# Minibinder design against the addiction module toxin RelE

The target is the addiction module toxin RelE from Acidobacteriota.

Target sequence: MSAVISYTSVYEKRVGKILRHEEQEAMELHVADNPERHPLVPGTGGVRKARWGRRGKGKRAGVRVIYFYRSTADVVYFLDIYAKSEKEDLTPADKQELKELVNRLRGIQ

Starting binder sequence: MTEEERVHAMRAFLETLSDEEVDEGIEILRAIRAKGPDALTHDQRIALRNLLATRQARRRRAAAQQ

Computed backbone of the complex, before any changes:
């Protein structure tokens, strides 16, 4: 059926400051509907970054959604979210932290 | 409870629900959320999102069979 949705504490703390409830719902449903559509982030062991526009029409650089889709369990882990205005891109240190998180999510089984 | 166990339990629960029960769960949780910014617990927020995802997937499957 659909992928199960799960949150990290980082994502949960940040998402409410960036997206209204209805937009968060729409964004999360969009990701969960086709979780392999969005680009992989190199060096993270499977983390993906989705672009999301906060305002109506057109694509604006606005929000980046960081998630891990574990295909064997069909679950989307929302890991982080940030406004483009606050952060240009993931740093090498960010990617290493995400890789370690992914390893823990896979090994927690 | 491990994360894997939480995912498994959520999936098993959602699979027991009728379309009507999914719709009712969404209505109930949205009504609670409307009472204030922190009215839903963590588990209730997760449940709401998974009920919405379940409804969307069931609707897409039904449309694809027509």
């Amino acid at each position: 059926m659909s992928a199960v949705i799960s949150y990290t504490s980082v994502y949960e703390k940040r998402v409410g400051k960036i997206l209204r409830h209805e937009e968060q719902e729409a964004m999360e449903l969009h990701v969960a509907d086709n979780p392999e559509r969005h680009p992989l982030v190199p060096g993270t062991g499977g983390v993906r970054k989705a672009r999301w526009g906060r305002r109506g029409k057109g694509k604006r650089a606005g929000v980046r959604v960081i998630y891990f889709y574990r295909s064997t369990a069909d679950v989307v882990y929302f890991l982080d979210i940030y406004a483009k205005s606050e952060k240009e891109d993931l740093t090498p240190a960010d990617k290493q932290e995400l890789k370690e998180l992914v390893n823990r999510l896979r090994g927690i089984q | 409870m491990t994360e894997e166990e939480r995912v498994h339990a959520m999936r098993a629960f959602l699979e027991t629900l009728s379309d009507e029960e999914v719709d009712e769960g969404i209505e109930i949780l949205r009504a609670i959320r409307a009472k204030g910014p922190d009215a839903l617990t963590h588990d209730q927020r997760i449940a709401l999102r998974n009920l919405l995802a379940t409804r969307q997937a069931r609707r897409r499957r039904a449309a694809a069979q027509q």

All structures here are models of the target–binder complex, and all binding outcomes are predicted from them rather than measured.

## 1. Positions 4, 33 and 57

Changing the binder's glutamate 4 to serine, arginine 33 to histidine and alanine 57 to serine leaves predicted affinity about the same. His33 still rests against target His21 but lacks the arginine's salt bridge to target Glu25. Ser57 lies against target Ser2 as the alanine does, and neither residue at position 4 makes a lasting contact. The bridge appears dispensable in this combination, and the starting binder remains the working design.

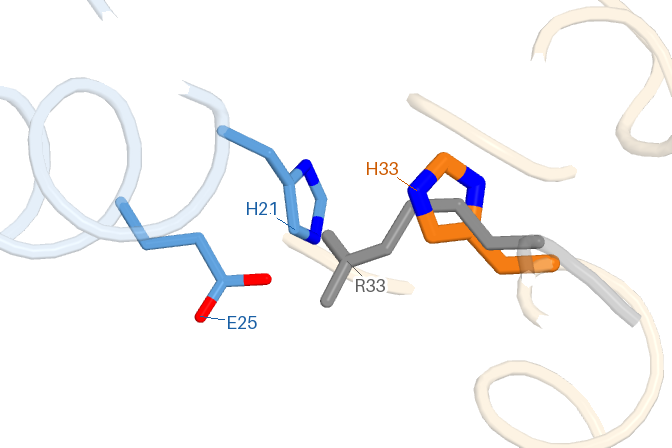
Arginine 33 to histidine beside target His21 and Glu25, with the old side chain in gray, the new one in orange and target residues in blue. In every panel, a dashed line is a polar contact in that particular model; the description keeps to bonds found in a majority of the models.

## 2. Positions 4, 7 and 56

With glutamate 4 to serine, valine 7 to phenylalanine and glutamine 56 to tryptophan, the modelled interaction gets weaker. Phe7 keeps the valine's contacts with target Val4 and Val75 and adds Ser6 and Tyr77. Trp56 touches target Leu29 and Asp33 but loses the glutamine's hydrogen bond to the Leu29 backbone.

Meanwhile, binder Glu3 leaves target Ser6 and Tyr77, and binder Met10 leaves target Val4. The added bulk may displace helix 1, though no single mutation can be blamed. The variant is dropped.

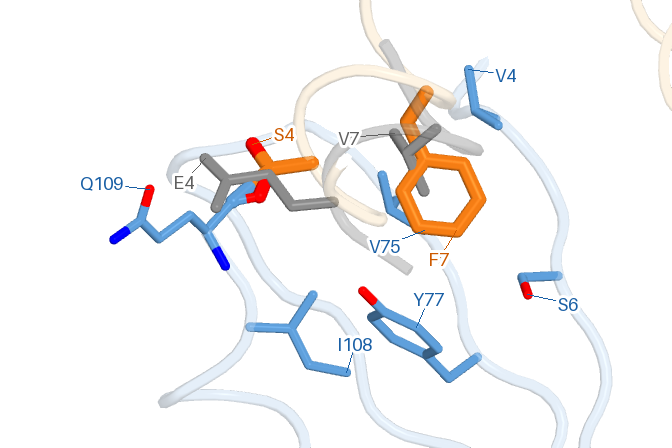
Valine 7 to phenylalanine and glutamate 4 to serine, with target Val4, Ser6, Val75, Tyr77, Ile108 and Gln109.

## 3. Position 61

Arginine 61 to leucine makes no appreciable difference to predicted affinity. The arginine only grazes target Met1 and the leucine has no stable partner, so this position probably lies outside the useful interface. Arg61 stays.

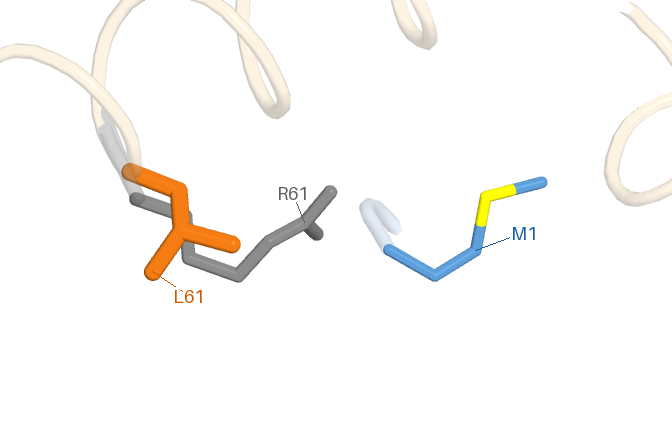
Arginine 61 to leucine, shown with target Met1.

## 4. Position 46

Mutating isoleucine 46 to glutamate raises predicted affinity. This helix 3 residue still sits against Tyr7, on a target strand, and now also hydrogen bonds to it through the binder's backbone. In helix 1, binder Arg6 gains a hydrogen bond to target Ser6, while binder Glu3 trades its bond with Ser6 for one with target Tyr77.

A carboxylate may suit this polar stretch of strand better than a hydrocarbon, partly by helping to organize neighboring side chains. This variant becomes the working design.

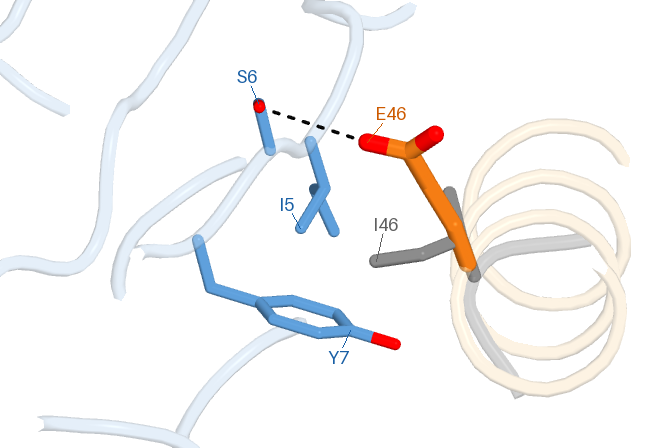
Isoleucine 46 to glutamate beside target Ile5, Ser6 and Tyr7.

## 5. Positions 30, 49 and 50

Predicted affinity is far lower after arginine 30 to lysine, arginine 49 to leucine and asparagine 50 to tyrosine. The variant cannot be placed reliably on the target, so only the old contacts offer clues. Arg30 and Arg49 form salt bridges with target Glu25 and Glu28, respectively, and Asn50 hydrogen bonds to the backbone of target Ile5. A tyrosine ring might fit poorly so close to the strand, but the three effects cannot be separated. None of the mutations is kept.

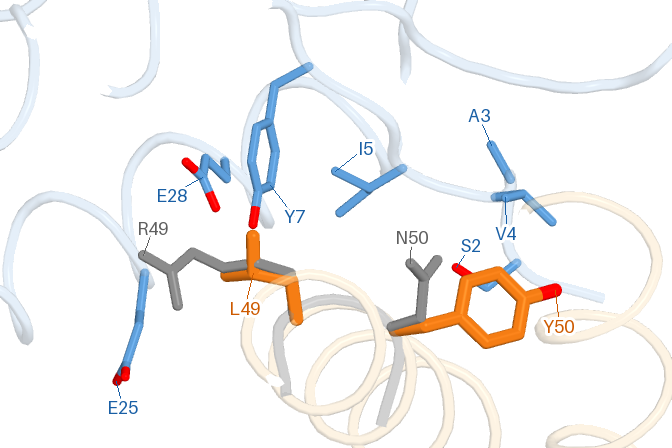
Arginine 49 to leucine and asparagine 50 to tyrosine, overlaid on the earlier design's pose near target Val4, Ile5, Tyr7, Glu25 and Glu28.

## 6. Position 56

The modelled interaction gets stronger when glutamine 56 is changed to lysine. The lysine still lies against target Leu29, although the hydrogen bond to that residue's backbone disappears. Elsewhere, binder Glu46 gains contact with target Ser6, and binder Glu15 loses contact with target Met1.

These changes do not clearly explain the gain. A positive charge may be welcome near target Asp33, but no salt bridge appears. Lys56 joins the working design.

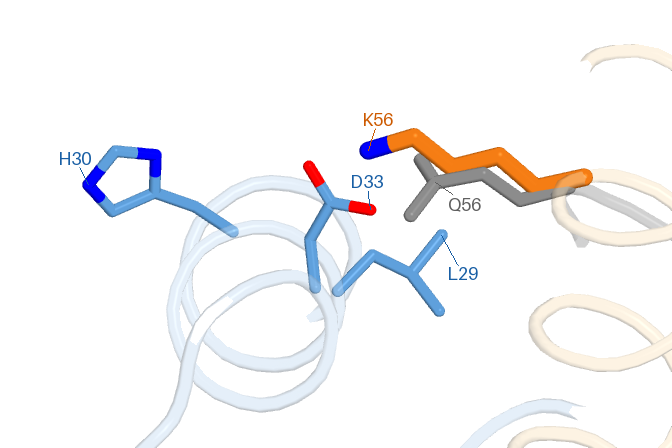
Glutamine 56 to lysine with target Leu29, His30 and Asp33.

## 7. Position 6

Arginine 6 to isoleucine makes the modelled interaction much weaker, and no trustworthy binding arrangement emerges. The arginine hydrogen bonds to target Ser6, which an isoleucine side chain cannot do. Losing that bond may contribute, as may losing the arginine's charge and reach. The working design keeps Arg6.

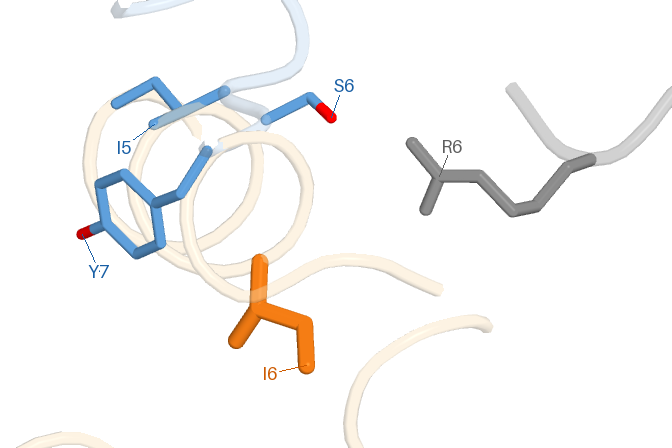
Arginine 6 to isoleucine, superimposed on the earlier design's pose beside target Ile5, Ser6 and Tyr7.

## 8. Positions 3, 49 and 57

Together, glutamate 3 to aspartate, arginine 49 to alanine and alanine 57 to valine give much higher predicted affinity. Asp3 preserves the hydrogen bond and packing with target Tyr77. Ala49 keeps only the contact with target Ile5, giving up the arginine's hydrogen bond to Tyr7 and salt bridges to Glu25 and Glu28. Val57 covers target Met1 and Ser2, where the alanine merely brushes Ser2.

Binder Arg45 also gains contact with target Tyr7. A small residue at 49 may let helix 3 settle more comfortably, though the credit cannot be assigned to one mutation. All three are carried forward.

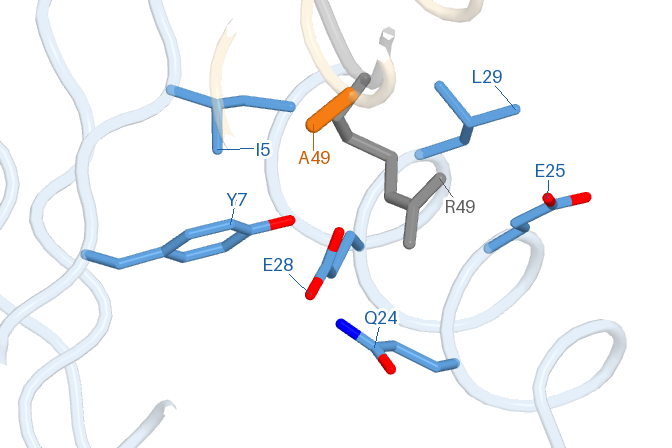
Arginine 49 to alanine among target Ile5, Tyr7, Gln24, Glu25, Glu28 and Leu29.

## 9. Positions 11, 46 and 50

Combining arginine 11 to lysine, glutamate 46 to isoleucine and asparagine 50 to threonine sharply lowers predicted affinity. Lys11 exchanges a hydrogen bond to the backbone of target Asp74 for a salt bridge with that residue. Thr50 keeps the bond to the target Ile5 backbone but packs against Val4 instead of Ile5.

Ile46 loses the glutamate's hydrogen bonds to target Ser6 and the Tyr7 backbone, and binder Arg6 also releases Ser6. Disruption along this strand is a plausible cause, although the other mutations may share responsibility. The working design is unchanged.

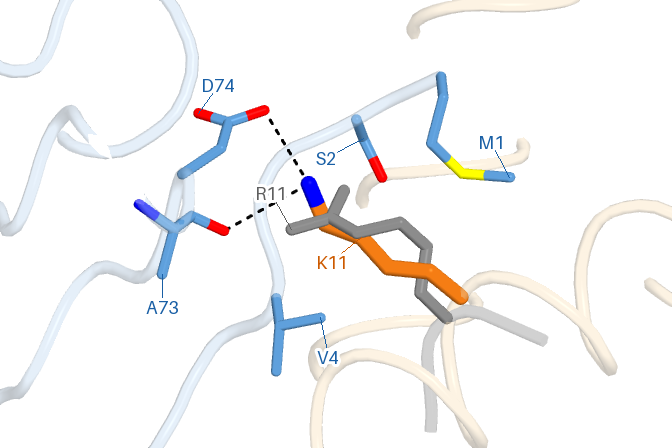
Arginine 11 to lysine with target Met1, Ser2, Val4, Ala73 and Asp74.

## 10. Position 4

Predicted affinity holds steady with glutamate 4 to aspartate. The glutamate hardly reaches target Arg70, whereas Asp4 and its binder neighbor Asp3 both form salt bridges with it. Charge pairs at an interface's edge compete with water, which may explain the lack of benefit. Glu4 stays.

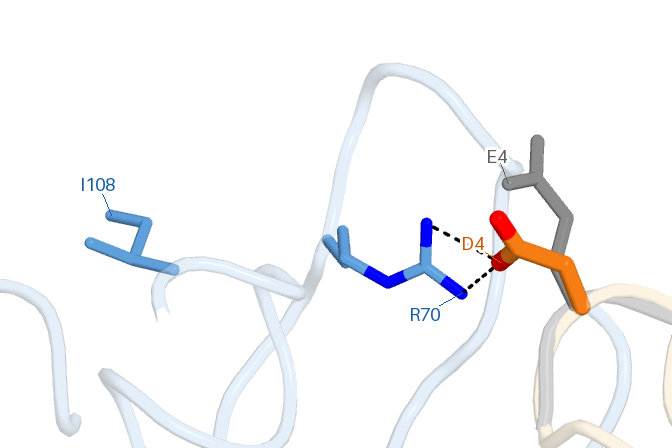
Glutamate 4 to aspartate near target Arg70 and Ile108.

## 11. Position 46

Switching glutamate 46 to lysine weakens the modelled interaction. The lysine still touches target Tyr7 but makes neither of the glutamate's hydrogen bonds, and binder Arg6 loses its bond to target Ser6. Polarity alone seems insufficient here: lysine cannot accept hydrogen bonds as a carboxylate does, and it may repel Arg6. Glu46 is retained.

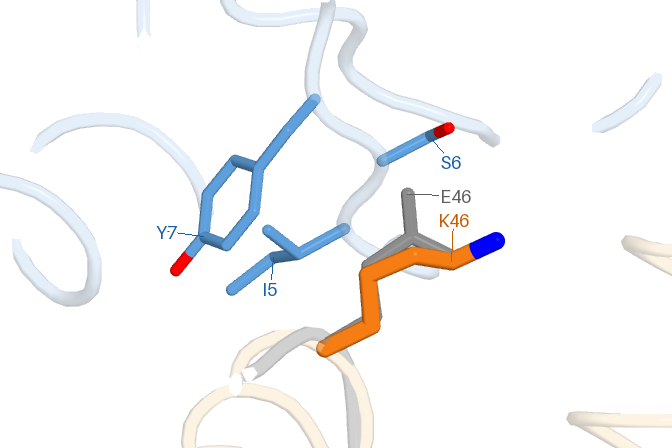
Glutamate 46 to lysine next to target Ile5, Ser6 and Tyr7.

## 12. Positions 4, 6 and 46

The variant with glutamate 4 to aspartate, arginine 6 to asparagine and glutamate 46 to isoleucine has lower predicted affinity. Asp4 again pairs with target Arg70, but the shorter Asn6 holds no target residue, and Ile46 touches target Ser6 and Tyr7 without hydrogen bonding. Since Asp4 alone is neutral, the lost bonds at 6 and 46 are the likelier cause. The variant is set aside.

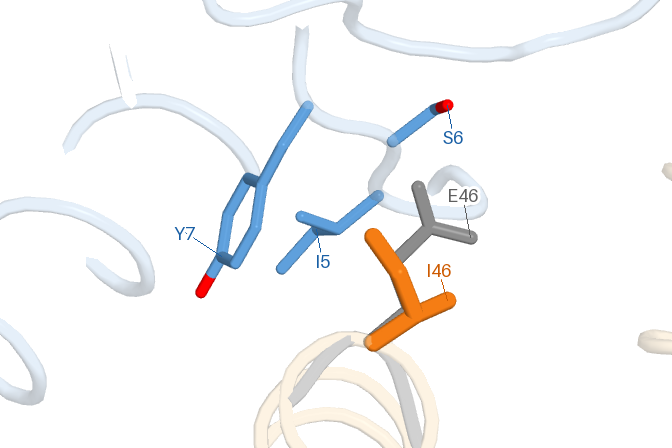
Glutamate 46 to isoleucine, drawn with target Ile5, Ser6 and Tyr7.

## 13. Positions 3, 49 and 54

Aspartate 3 to glutamate, alanine 49 to glycine and threonine 54 to serine leave the modelled interaction about as strong as before. Glu3 loses the hydrogen bond to target Tyr77, Gly49 only skims target Ile5 and Tyr7, and Ser54 comes just within reach of target Ser2. The result suggests that the Tyr77 bond is not essential and that position 49 tolerates an even smaller residue. These mutations are not adopted.

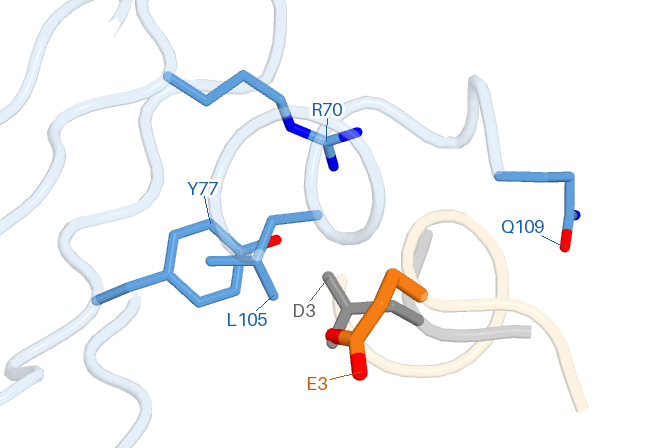
Aspartate 3 to glutamate with target Arg70, Tyr77, Leu105 and Gln109.

## 14. Position 53

Alanine 53 to leucine has little effect on predicted affinity. The alanine makes only glancing contacts, while leucine packs against target Ala3, Ile5, Leu29 and Ala32. Binder Arg6 loses its hydrogen bond to target Ser6, which may offset the extra packing, though evidently that loss is not always costly overall. Ala53 stays.

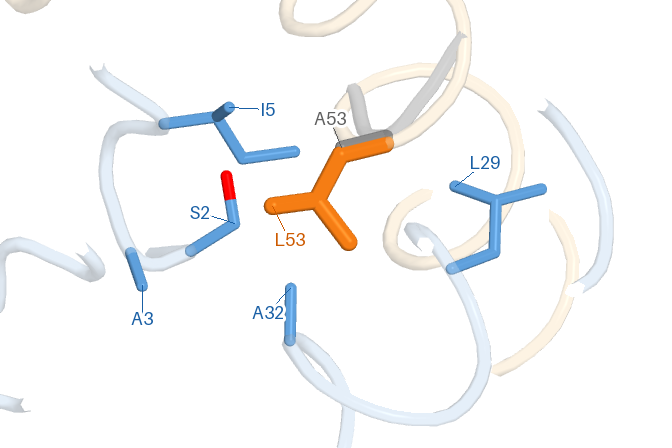
Alanine 53 to leucine among target Ser2, Ala3, Ile5, Leu29 and Ala32.

## 15. Position 53

With alanine 53 to valine, the modelled interaction is essentially unchanged. Valine meets target Ile5 and Leu29 more fully than alanine, and binder Arg11 gains a hydrogen bond to the target Ser2 backbone. This hydrophobic patch seems to accept larger side chains without rewarding them, and the working design keeps its alanine.

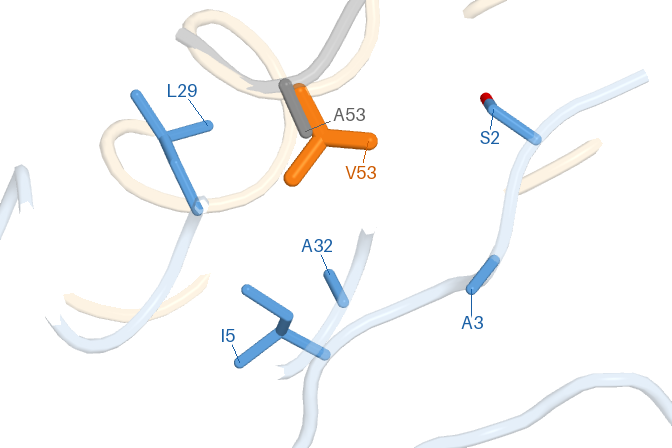
Alanine 53 to valine among target Ser2, Ala3, Ile5, Leu29 and Ala32.

## 16. Positions 11, 46 and 57

Predicted affinity falls with arginine 11 to tyrosine, glutamate 46 to serine and valine 57 to serine. Tyr11 still touches target Val4 and makes hydrogen bonds to Asp74 and the Ser2 backbone, replacing the arginine's bonds to the Ala73 and Asp74 backbone. Ser57 loses contact with target Met1.

Ser46 scarcely reaches the strand, and binder Arg6 again lets go of target Ser6. This resembles the other replacements of Glu46, but the cause is not isolated. The variant is dropped.

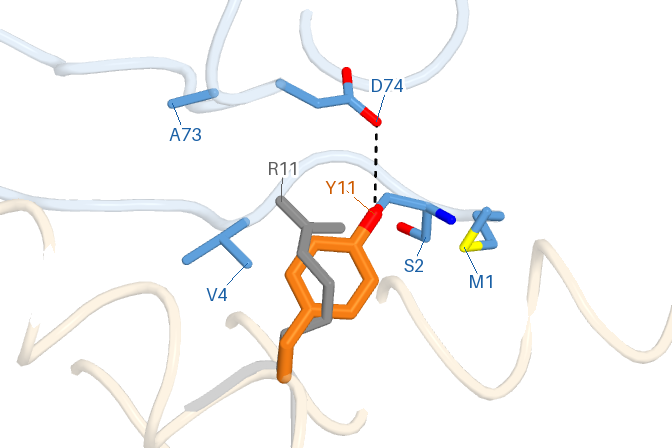
Arginine 11 to tyrosine with target Met1, Ser2, Val4, Ala73 and Asp74.

## 17. Position 49

Changing alanine 49 to leucine makes the modelled interaction weaker. The side chain loses contact with target Ile5 and instead presses against Tyr7, Glu25 and Glu28. It probably crowds this site and shields the two carboxylates from water without offering them a polar partner. Ala49 is retained.

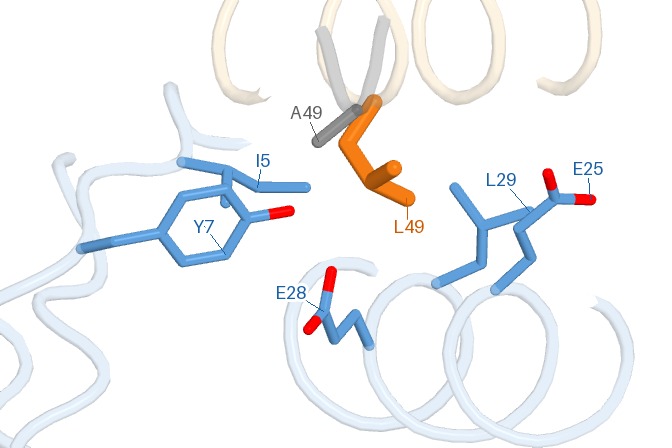
Alanine 49 to leucine beside target Ile5, Tyr7, Glu25, Glu28 and Leu29.

## The final design and what the target favors

The best design overall is variant 8, which differs from the start by Asp3, Glu46, Ala49, Lys56 and Val57. Its predicted affinity is much higher than the starting binder's, and its interface is modelled with confidence.

Final binder sequence: MTDEERVHAMRAFLETLSDEEVDEGIEILRAIRAKGPDALTHDQREALANLLATRKVRRRRAAAQQ

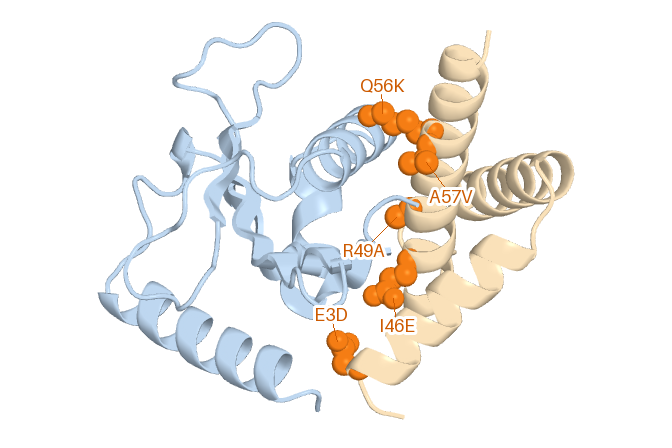
The whole final complex, with the target in pale blue, the binder in pale orange and side chains that differ from the start as orange spheres.

The predictions favor a binder that hydrogen bonds along the target strand from Val4 to Tyr7. The best-supported choices are glutamate at binder position 46 and arginine at 6, both bonding to target Ser6, with Glu46 also holding the Tyr7 backbone. Binder Asn50 bonds to the target Ile5 backbone, and binder Arg11 to the Ala73 and Asp74 backbone. Both look worth keeping, although they are only ever replaced alongside other mutations.

Position 49 favors a small side chain against target Ile5, and position 56 favors lysine over glutamine beside target Leu29. Moderate hydrophobic residues supply packing: binder Val7 and Met10 on target Val4, and binder Val57 on target Met1 and Ser2. Salt bridges from binder Arg30 and Arg33 to target Glu25, Arg45 to Glu12 and Arg60 to Asp33 complete the interface, though none is tested alone.

The predictions disfavor isoleucine at binder position 6, isoleucine or lysine at 46, leucine at 49 and, less certainly, large aromatics at 7, 50 and 56. Extra packing at 53 and extra salt bridges to target Arg70 bring no predicted gain.